Redesigning a minibinder against a DUF4304 domain-containing protein

The target, a DUF4304 domain-containing protein from uncultured Campylobacter sp.: MKAKFDELIAQVKPLFKDNGFTKNGLNFYKNTPKFIYVVNLQKSSGNTAFETRFYVNCGIYGAFIDTATGKETVSKPKEYECHFRDRISSIIDSKAAYYEINENTDTAVPCKNLSSDLKAAFRFFDEIKTER

The starting binder, 73 residues long: DIIDEAEKFLKFAERYLEHKERGNPELLKFAVETFEALEKALEEEKRKGGEEEYRKINRIKLRIIILMAEVNE

Folding the sequences together gives this model.
């Protein structure tokens, strides 16, 4: 089952790279002048050897906010360290609250669904304007 | 109530920035205070299970975050 999840990650990794994200474990980071955008893949604690459920979390981190609030800044913020945090389903108004794969899953199918959702989330990030 | 206060502040701040030089330390200070109040409100709504109110406050908080980036130029 871990191999199927790793295969799925490998299939979506090019989409992240093409959109300016770099991978660190299950966290993907896009650095811009003012914000770091974070996408985190979170495995469910109830997973079995035969089925993996996971969630996609999105975050927006501004180091200038930590500075303004007297906190130390981080270069690779975890999702919970971000100043804006939400599930991808809430951001893109999708029906899918989570993703599932099992040992018989053709990973191309969940890859297509996840990729579609990720593209919508990337548009959300790109539409965040700092003043313009 | 917190949503109303944050929206009033956002409207004021947007007009101020259109007509005044950026980097106003008083505007940033008030934005920081508003951000922290919204964070506290989000924690309360999460604890209560108030999903609809959580989403509303979370979206207002995002607008405050964007404002802070603009002010901090």
């Amino acid at each position: 089952m871990k191999a199927k999840f790793d295969e799925l990650i490998a299939q979506v990794k090019p989409l992240f790279k093409d959109n300016g994200f770099t991978k660190n474990g299950l966290n993907f980071y896009k650095n811009t002048p003012k914000f770091i955008y974070v996408v985190n893949l979170q495995k469910s604690s109830g997973n079995t050897a035969f089925e993996t459920r996971f969630y996609v979390n999105c975050g927006i981190y501004g180091a200038f906010i930590d500075t303004a609030t007297g906190k130390e800044t981080v270069s690779k913020p975890k999702e919970y360290e971000c100043h804006f945090r939400d599930r991808i389903s809430s951001i893109i108004d999708s029906k899918a609250a989570y993703y599932e794969i099992n040992e018989n899953t053709d990973t191309a199918v969940p890859c297509k669904n996840l990729s579609s959702d990720l593209k919508a989330a990337f548009r959300f990030f790109d539409e965040i304007k700092t003043e313009r | 109530d917190i949503i109303d206060e944050a929206e009033k502040f956002l409207k004021f701040a947007e007009r101020y920035l259109e007509h005044k030089e950026r980097g106003n330390p008083e505007l940033l200070k008030f934005a920081v205070e508003t951000f922290e109040a919204l964070e506290k409100a989000l924690e309360e709504e999460k604890r209560k299970g108030g999903e609809e109110e959580y989403r509303k406050i979370n979206r207002i908080k995002l607008r405050i975050i964007i404002l802070m980036a603009e002010v901090n130029e």

All structures and outcomes here come from computational prediction, not from measurement.

The site combines hydrophobic target residues, including F35, F64, I65, F84, F124 and I128, with a strand running from H83 to D86. The binder lays helix 3 across it, packing through L62, I65, I66, M68 and A69, while helix 2 adds F35 and a salt bridge from E39 to target R85. Both chains have an F35 and an I65, so those numbers need care.

Trial 1. In terms of binding the target, F35Y+K61I is predicted to make the binder superior to the starting design. Binder Y35 rests on target I65 and H83, as the phenylalanine does. Binder K61 hydrogen-bonds to the backbone of target H83 but sits near the positive R85; isoleucine gives up both the bond and the charge, and only grazes H83. Relief of repulsion is a plausible reason, though this trial cannot separate the replacements. The pair is kept, giving the current lead.

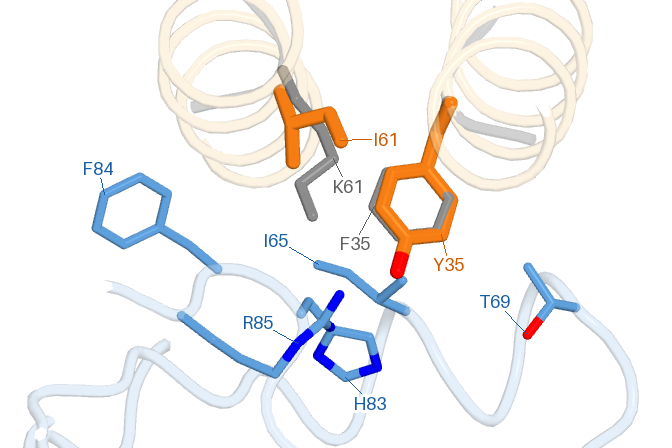
F35Y+K61I beside target I65, H83 and R85, with old side chains in gray, new ones in orange and target residues in blue. The close-ups each come from a single predicted structure, whose polar contacts are dashed; the description keeps to bonds found in a majority of the models.

Trial 2. If E70K+E73S is introduced, binding is expected to improve. Binder E70 lies against target R132, whereas K70 lies against T130 and makes a backbone hydrogen bond with R132, as binder E21 now does too. Binder E73 only brushes target K34 in the current lead, and serine is similarly peripheral. The contacts do not show which replacement matters. Both join the current lead.

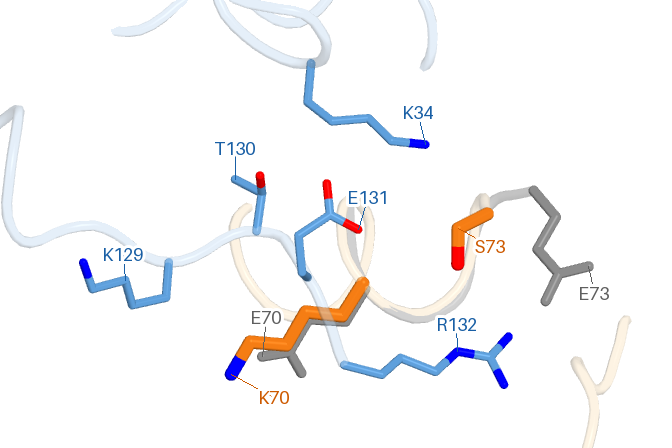
E70K+E73S with target K34, T130 and R132.

Trial 3. With V32A+E39R, predicted binding is essentially untouched. Binder A32 settles on target A68, which the valine hardly reaches. R39 forfeits the salt bridge to target R85, and the one from binder E43 goes too, while binder R55 gains a bridge to target D86. Either the changes offset each other or the R85 bridges are worth little. The current lead stands.

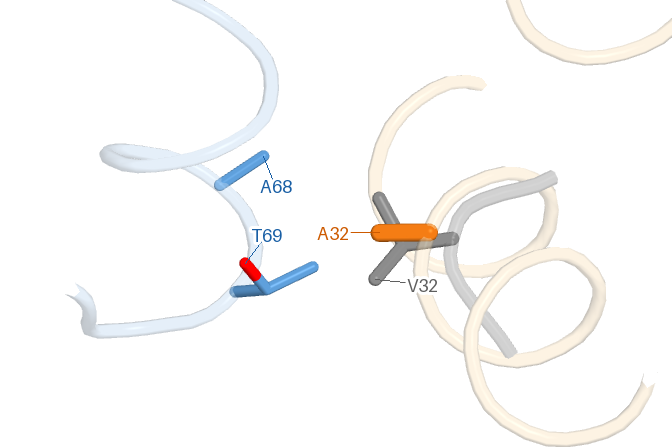
V32A with target A68 and T69.

Trial 4. V32A+N58K leaves the binder on par with the current lead in modelled binding. Binder N58 contacts target F84 and hydrogen-bonds to D86 and the R85 backbone. Lysine keeps only the backbone bond and brings its charge near R85. Binder A32 again meets target A68 and binder R55 pairs with target D86, which may compensate. Neither replacement is kept.

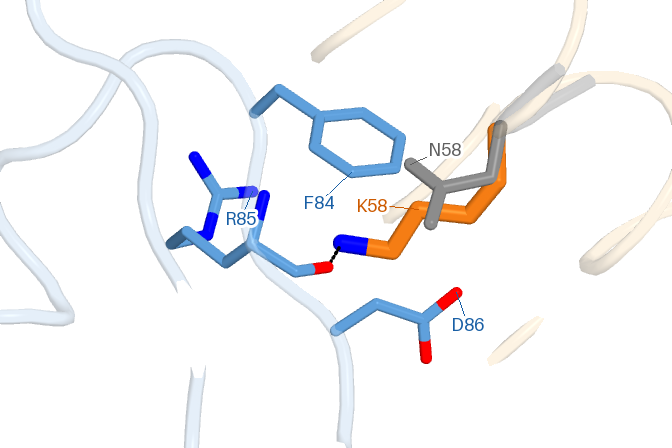
N58K with target F84, R85 and D86.

Trial 5. If I61V+K70R is introduced, binding is predicted to stay about the same. Binder V61 skims target H83 just as isoleucine does, so side-chain length seems unimportant there. Binder R70 stays on target T130 and trades the backbone bond with R132 for contact with E131. The current lead is unchanged.

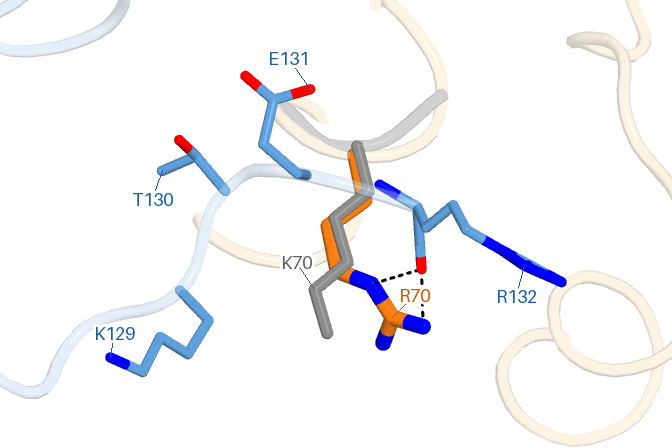
K70R with target T130, E131 and R132.

Trial 6. With A69F+S73I, binding is expected to be compromised. Binder A69 nestles among target K34, F35, F64 and T130; phenylalanine retains only K34 and F64, and I73 finds no lasting partner. Binder I65 also leaves target F35, and binder L17 and E21 leave target R132. This suggests a ring too large for the space, although I73 may contribute. The pair is dropped.

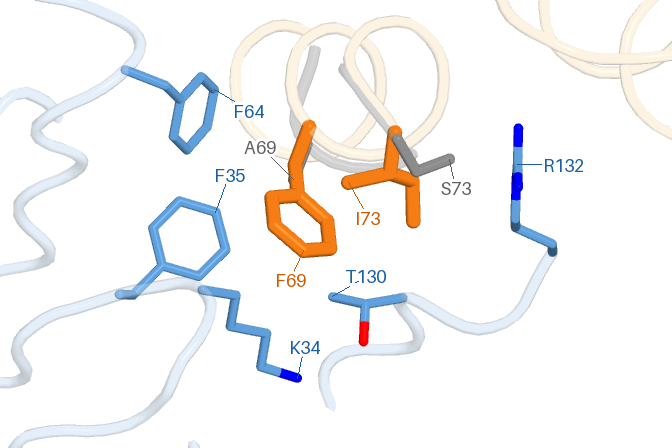
A69F+S73I with target K34, F35, F64, T130 and R132.

Trial 7. In predicted binding, E39R+Y54F puts the binder level with the current lead. Binder R39 hydrogen-bonds to the backbone of target H83, and the bridges from positions 39 and 43 to target R85 again disappear. F54 loses only the tyrosine's glancing contact with R85. Those bridges look increasingly dispensable, and the current lead stays.

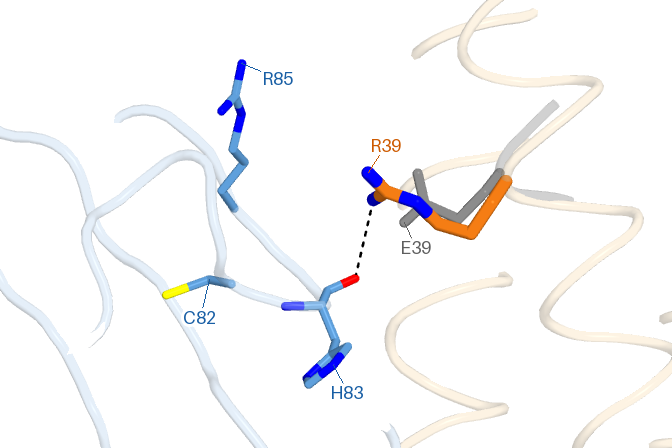
E39R with target C82, H83 and R85.

Trial 8. Introducing L17V+V71K is predicted to weaken binding. Binder V17 still lies against target R132, but K71 loses the backbone hydrogen bond that V71 makes with that residue, and binder M68 comes off target F64. Since lysine has the same backbone, the end of helix 3 may have shifted. Either replacement could be responsible, and neither is kept.

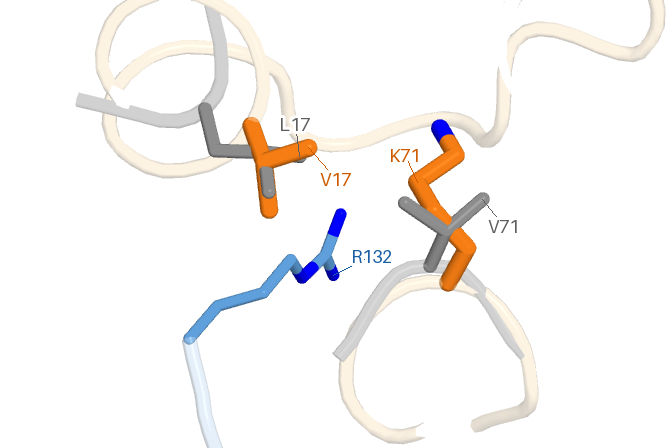
L17V+V71K with target R132.

Trial 9. With E21G+K70E, computed binding is much as before. Binder G21 loses the backbone bond with target R132, while E70 stays on target T130 and forms a salt bridge with R132. Position 70 thus appears to accept either charge, which hints, without proving it, that E73S matters more in trial 2. The current lead is retained.

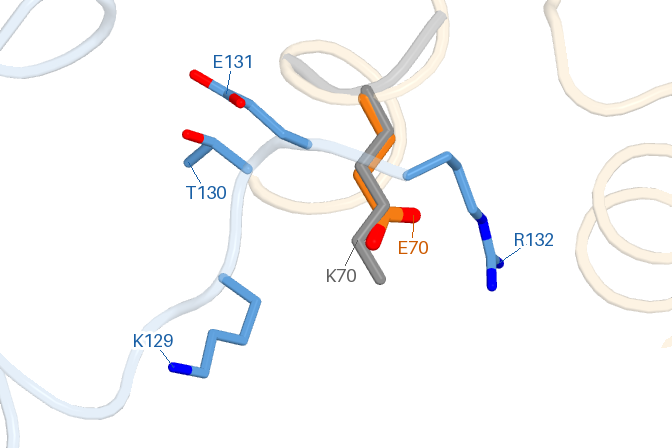
K70E with target K129, T130, E131 and R132.

Trial 10. E36Q+E39A yields a binder predicted to match the current lead. Binder Q36 rests on target T69 as the glutamate does, so that contact seems not to need a charge. A39 is too short to reach target R85, and the bridge from binder E43 also lapses, at no evident cost. Neither replacement is carried forward.

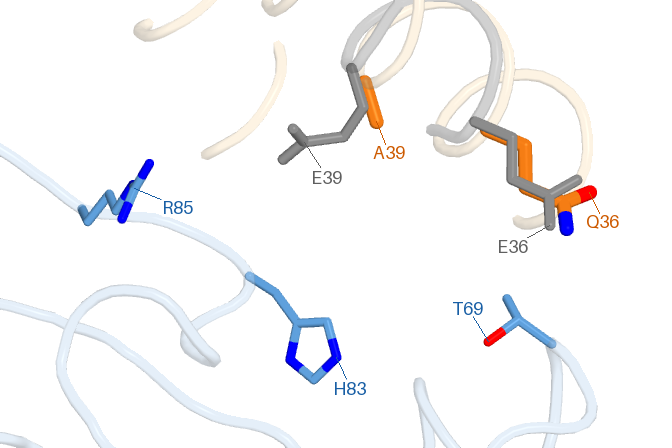
E36Q+E39A with target T69, H83 and R85.

Trial 11. If V32L+I66W is introduced, binding is expected to weaken sharply. Binder I66 sits against target I128; tryptophan extends to target F35 and K129 as well, and binder L32 reaches target A68. Yet binder L17 and E21 lose target R132, and binder E36 loses target T69. The added bulk probably props the surfaces apart, though its source cannot be pinned on one replacement. Both are discarded.

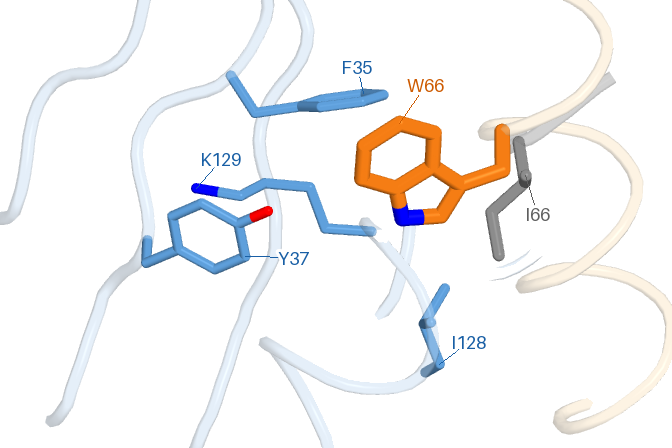
I66W with target F35, Y37, I128 and K129.

Trial 12. With E43L+S73G, modelled binding is largely unaffected. Binder L43 gives up the salt bridge to target R85 and finds no steady contact in its place. Glycine at 73, like serine, only skirts target K34 and R132, so the serine hydroxyl appears to add little. The current lead holds.

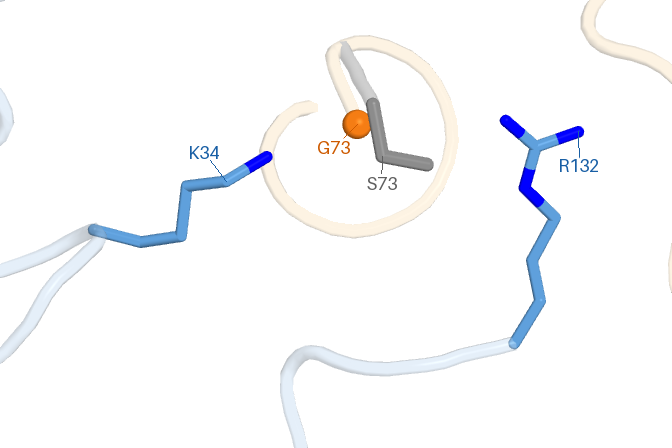
S73G with target K34 and R132.

Trial 13. In terms of predicted binding, V32T+Y35Q makes the binder inferior to the current lead. The ring of binder Y35 covers target I65 and H83, which glutamine scarcely touches. Binder T32 picks up target T69 as binder E36 loses it. Loss of the broad aromatic surface is the likelier cause, since alanine at 32 is tolerated, but threonine is not tested alone. The pair is set aside.

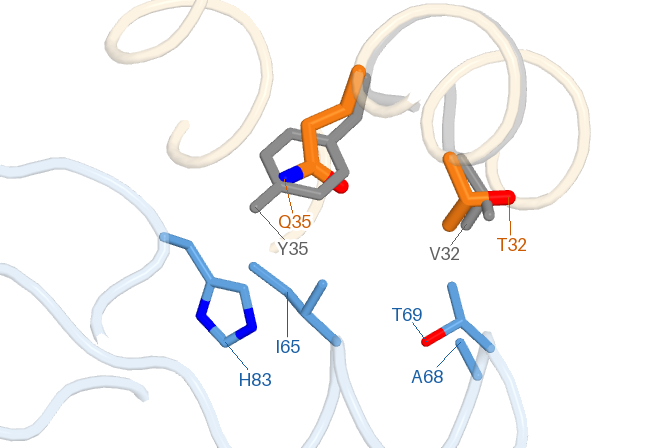
V32T+Y35Q with target I65, A68, T69 and H83.

Trial 14. If N58W+A69Y is introduced, predicted binding falls steeply. Binder W58 lies on target F84 and R85 but loses the asparagine's hydrogen bonds to the strand. Binder Y69 keeps target K34 and F35 and exchanges F64 and T130 for K129. Binder L17 and E21 release target R132, as in trial 6, suggesting crowding at 69, perhaps compounded by the lost bonds. Neither replacement is kept.

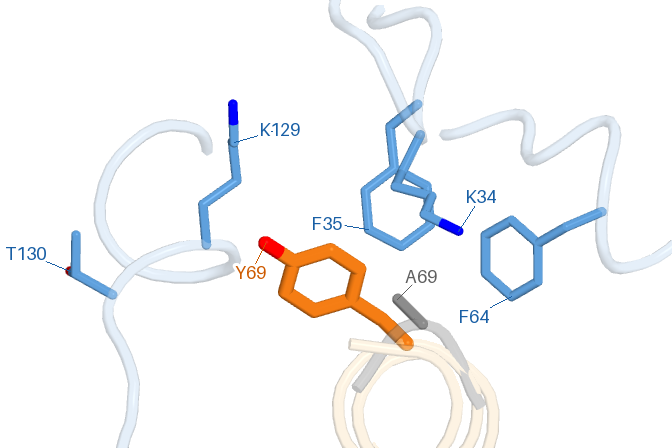
A69Y with target K34, F35, F64, K129 and T130.

Trial 15. With Y35F+E43D, binding is expected to be about unchanged. Binder F35 covers target I65 and H83 without the hydroxyl, and the shorter D43 hardly reaches target R85. The ring therefore seems to be what counts at 35, which points to K61I as the likelier source of the gain in trial 1. The current lead remains.

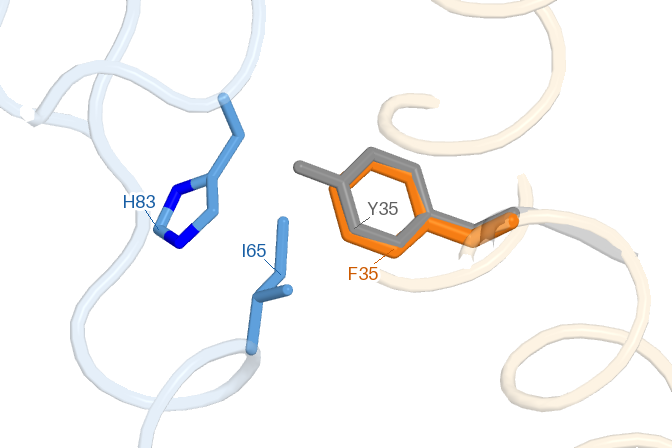
Y35F with target I65 and H83.

Trial 16. I66Y+A69Y makes the binder far inferior to the current lead in computed binding. Binder Y66 keeps target I128 and adds K129, while Y69 loses target T130. Binder I65 parts from target F35, and binder L17 and E21 from target R132. These positions lie a helical turn apart on the contact face, where large rings plausibly keep helix 3 from seating. The pair is dropped.

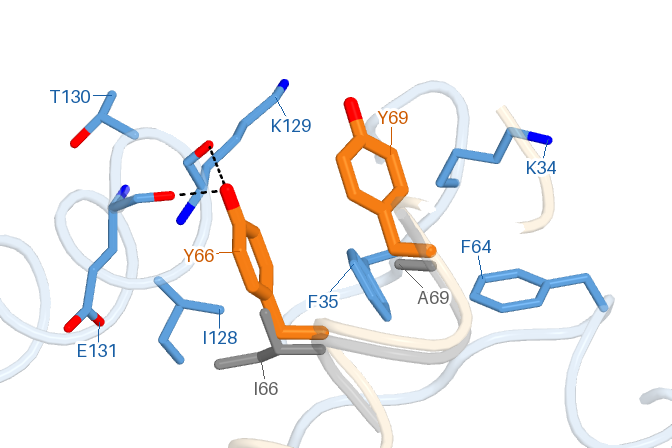
I66Y+A69Y with target K34, F35, F64, I128, K129 and T130.

Trial 17. Introducing M68I+A69L is predicted to weaken binding greatly. Binder I68 preserves the methionine's contacts with target F64 and I65. L69 loses target T130, binder I65 loses target I60, and binder L17 and E21 again lose target R132. Even an aliphatic side chain may be too large at 69, though an effect of the branched I68 cannot be excluded. The current lead stays.

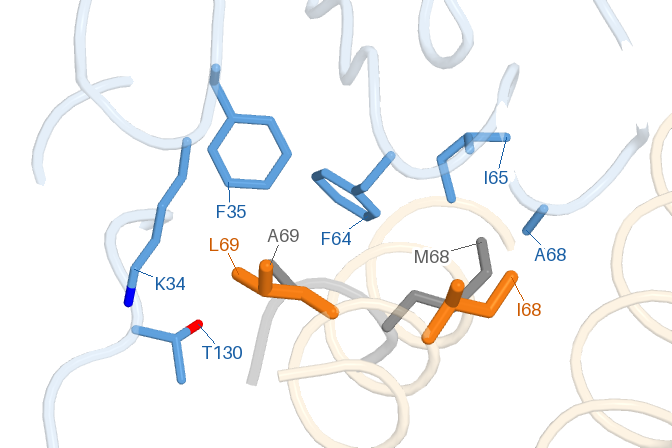
M68I+A69L with target K34, F35, F64, I65 and T130.

Trial 18. With E39N+A69L, modelled binding is severely compromised. Binder N39 turns the salt bridge with target R85 into a hydrogen bond, a mild change at a tolerant position. L69 again leaves target T130, with the same losses at target I60 and R132 as in trial 17. The shared leucine is the likely cause, and the pair is discarded.

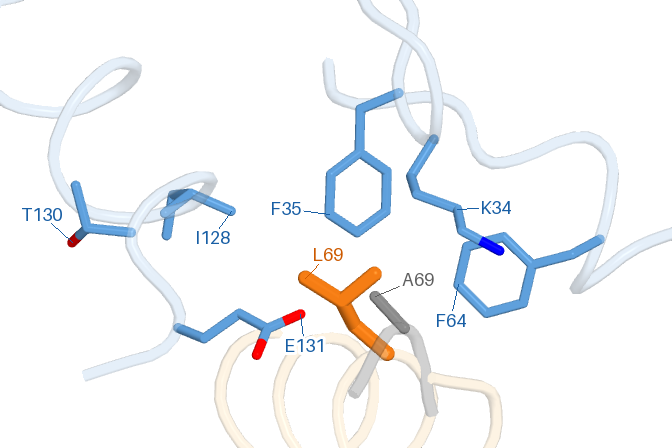
A69L with target K34, F35, F64 and T130.

The best design overall comes from trial 2 and carries F35Y+K61I+E70K+E73S. It is predicted to bind better than the start, and its interface is modelled with confidence.

Its sequence: DIIDEAEKFLKFAERYLEHKERGNPELLKFAVETYEALEKALEEEKRKGGEEEYRKINRIILRIIILMAKVNS

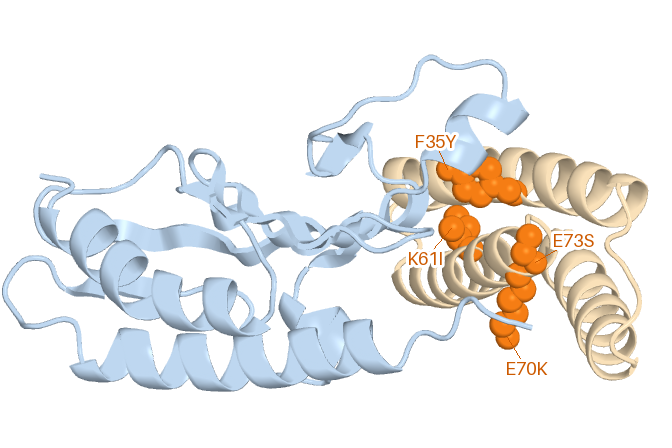
The final complex, with the target in pale blue, the binder in pale orange and side chains that differ from the start as orange spheres.

Against this target, the predictions favor a closely seated helix 3, with binder L62, I65, I66, M68 and A69 on the hydrophobic surface. Alanine at 69 is the clearest preference: every design with leucine, phenylalanine or tyrosine there fares worse, although each carries a second replacement. With the same caveat, the predictions favor isoleucine over a large aromatic at 66, and phenylalanine or tyrosine at binder position 35. The case for binder L62 and I65 rests on contacts alone.

Around that core, the favored binder has an uncharged aliphatic residue at 61 near target R85, a small one at 73, and probably a hydrogen-bonding side chain at 58. It also keeps L17 and V71 beside target R132. Charge at binder positions 36, 39, 43 and 70 appears negotiable. The main thing to avoid is extra bulk at 66 and 69, which repeatedly comes with lost contacts elsewhere and weaker predicted binding.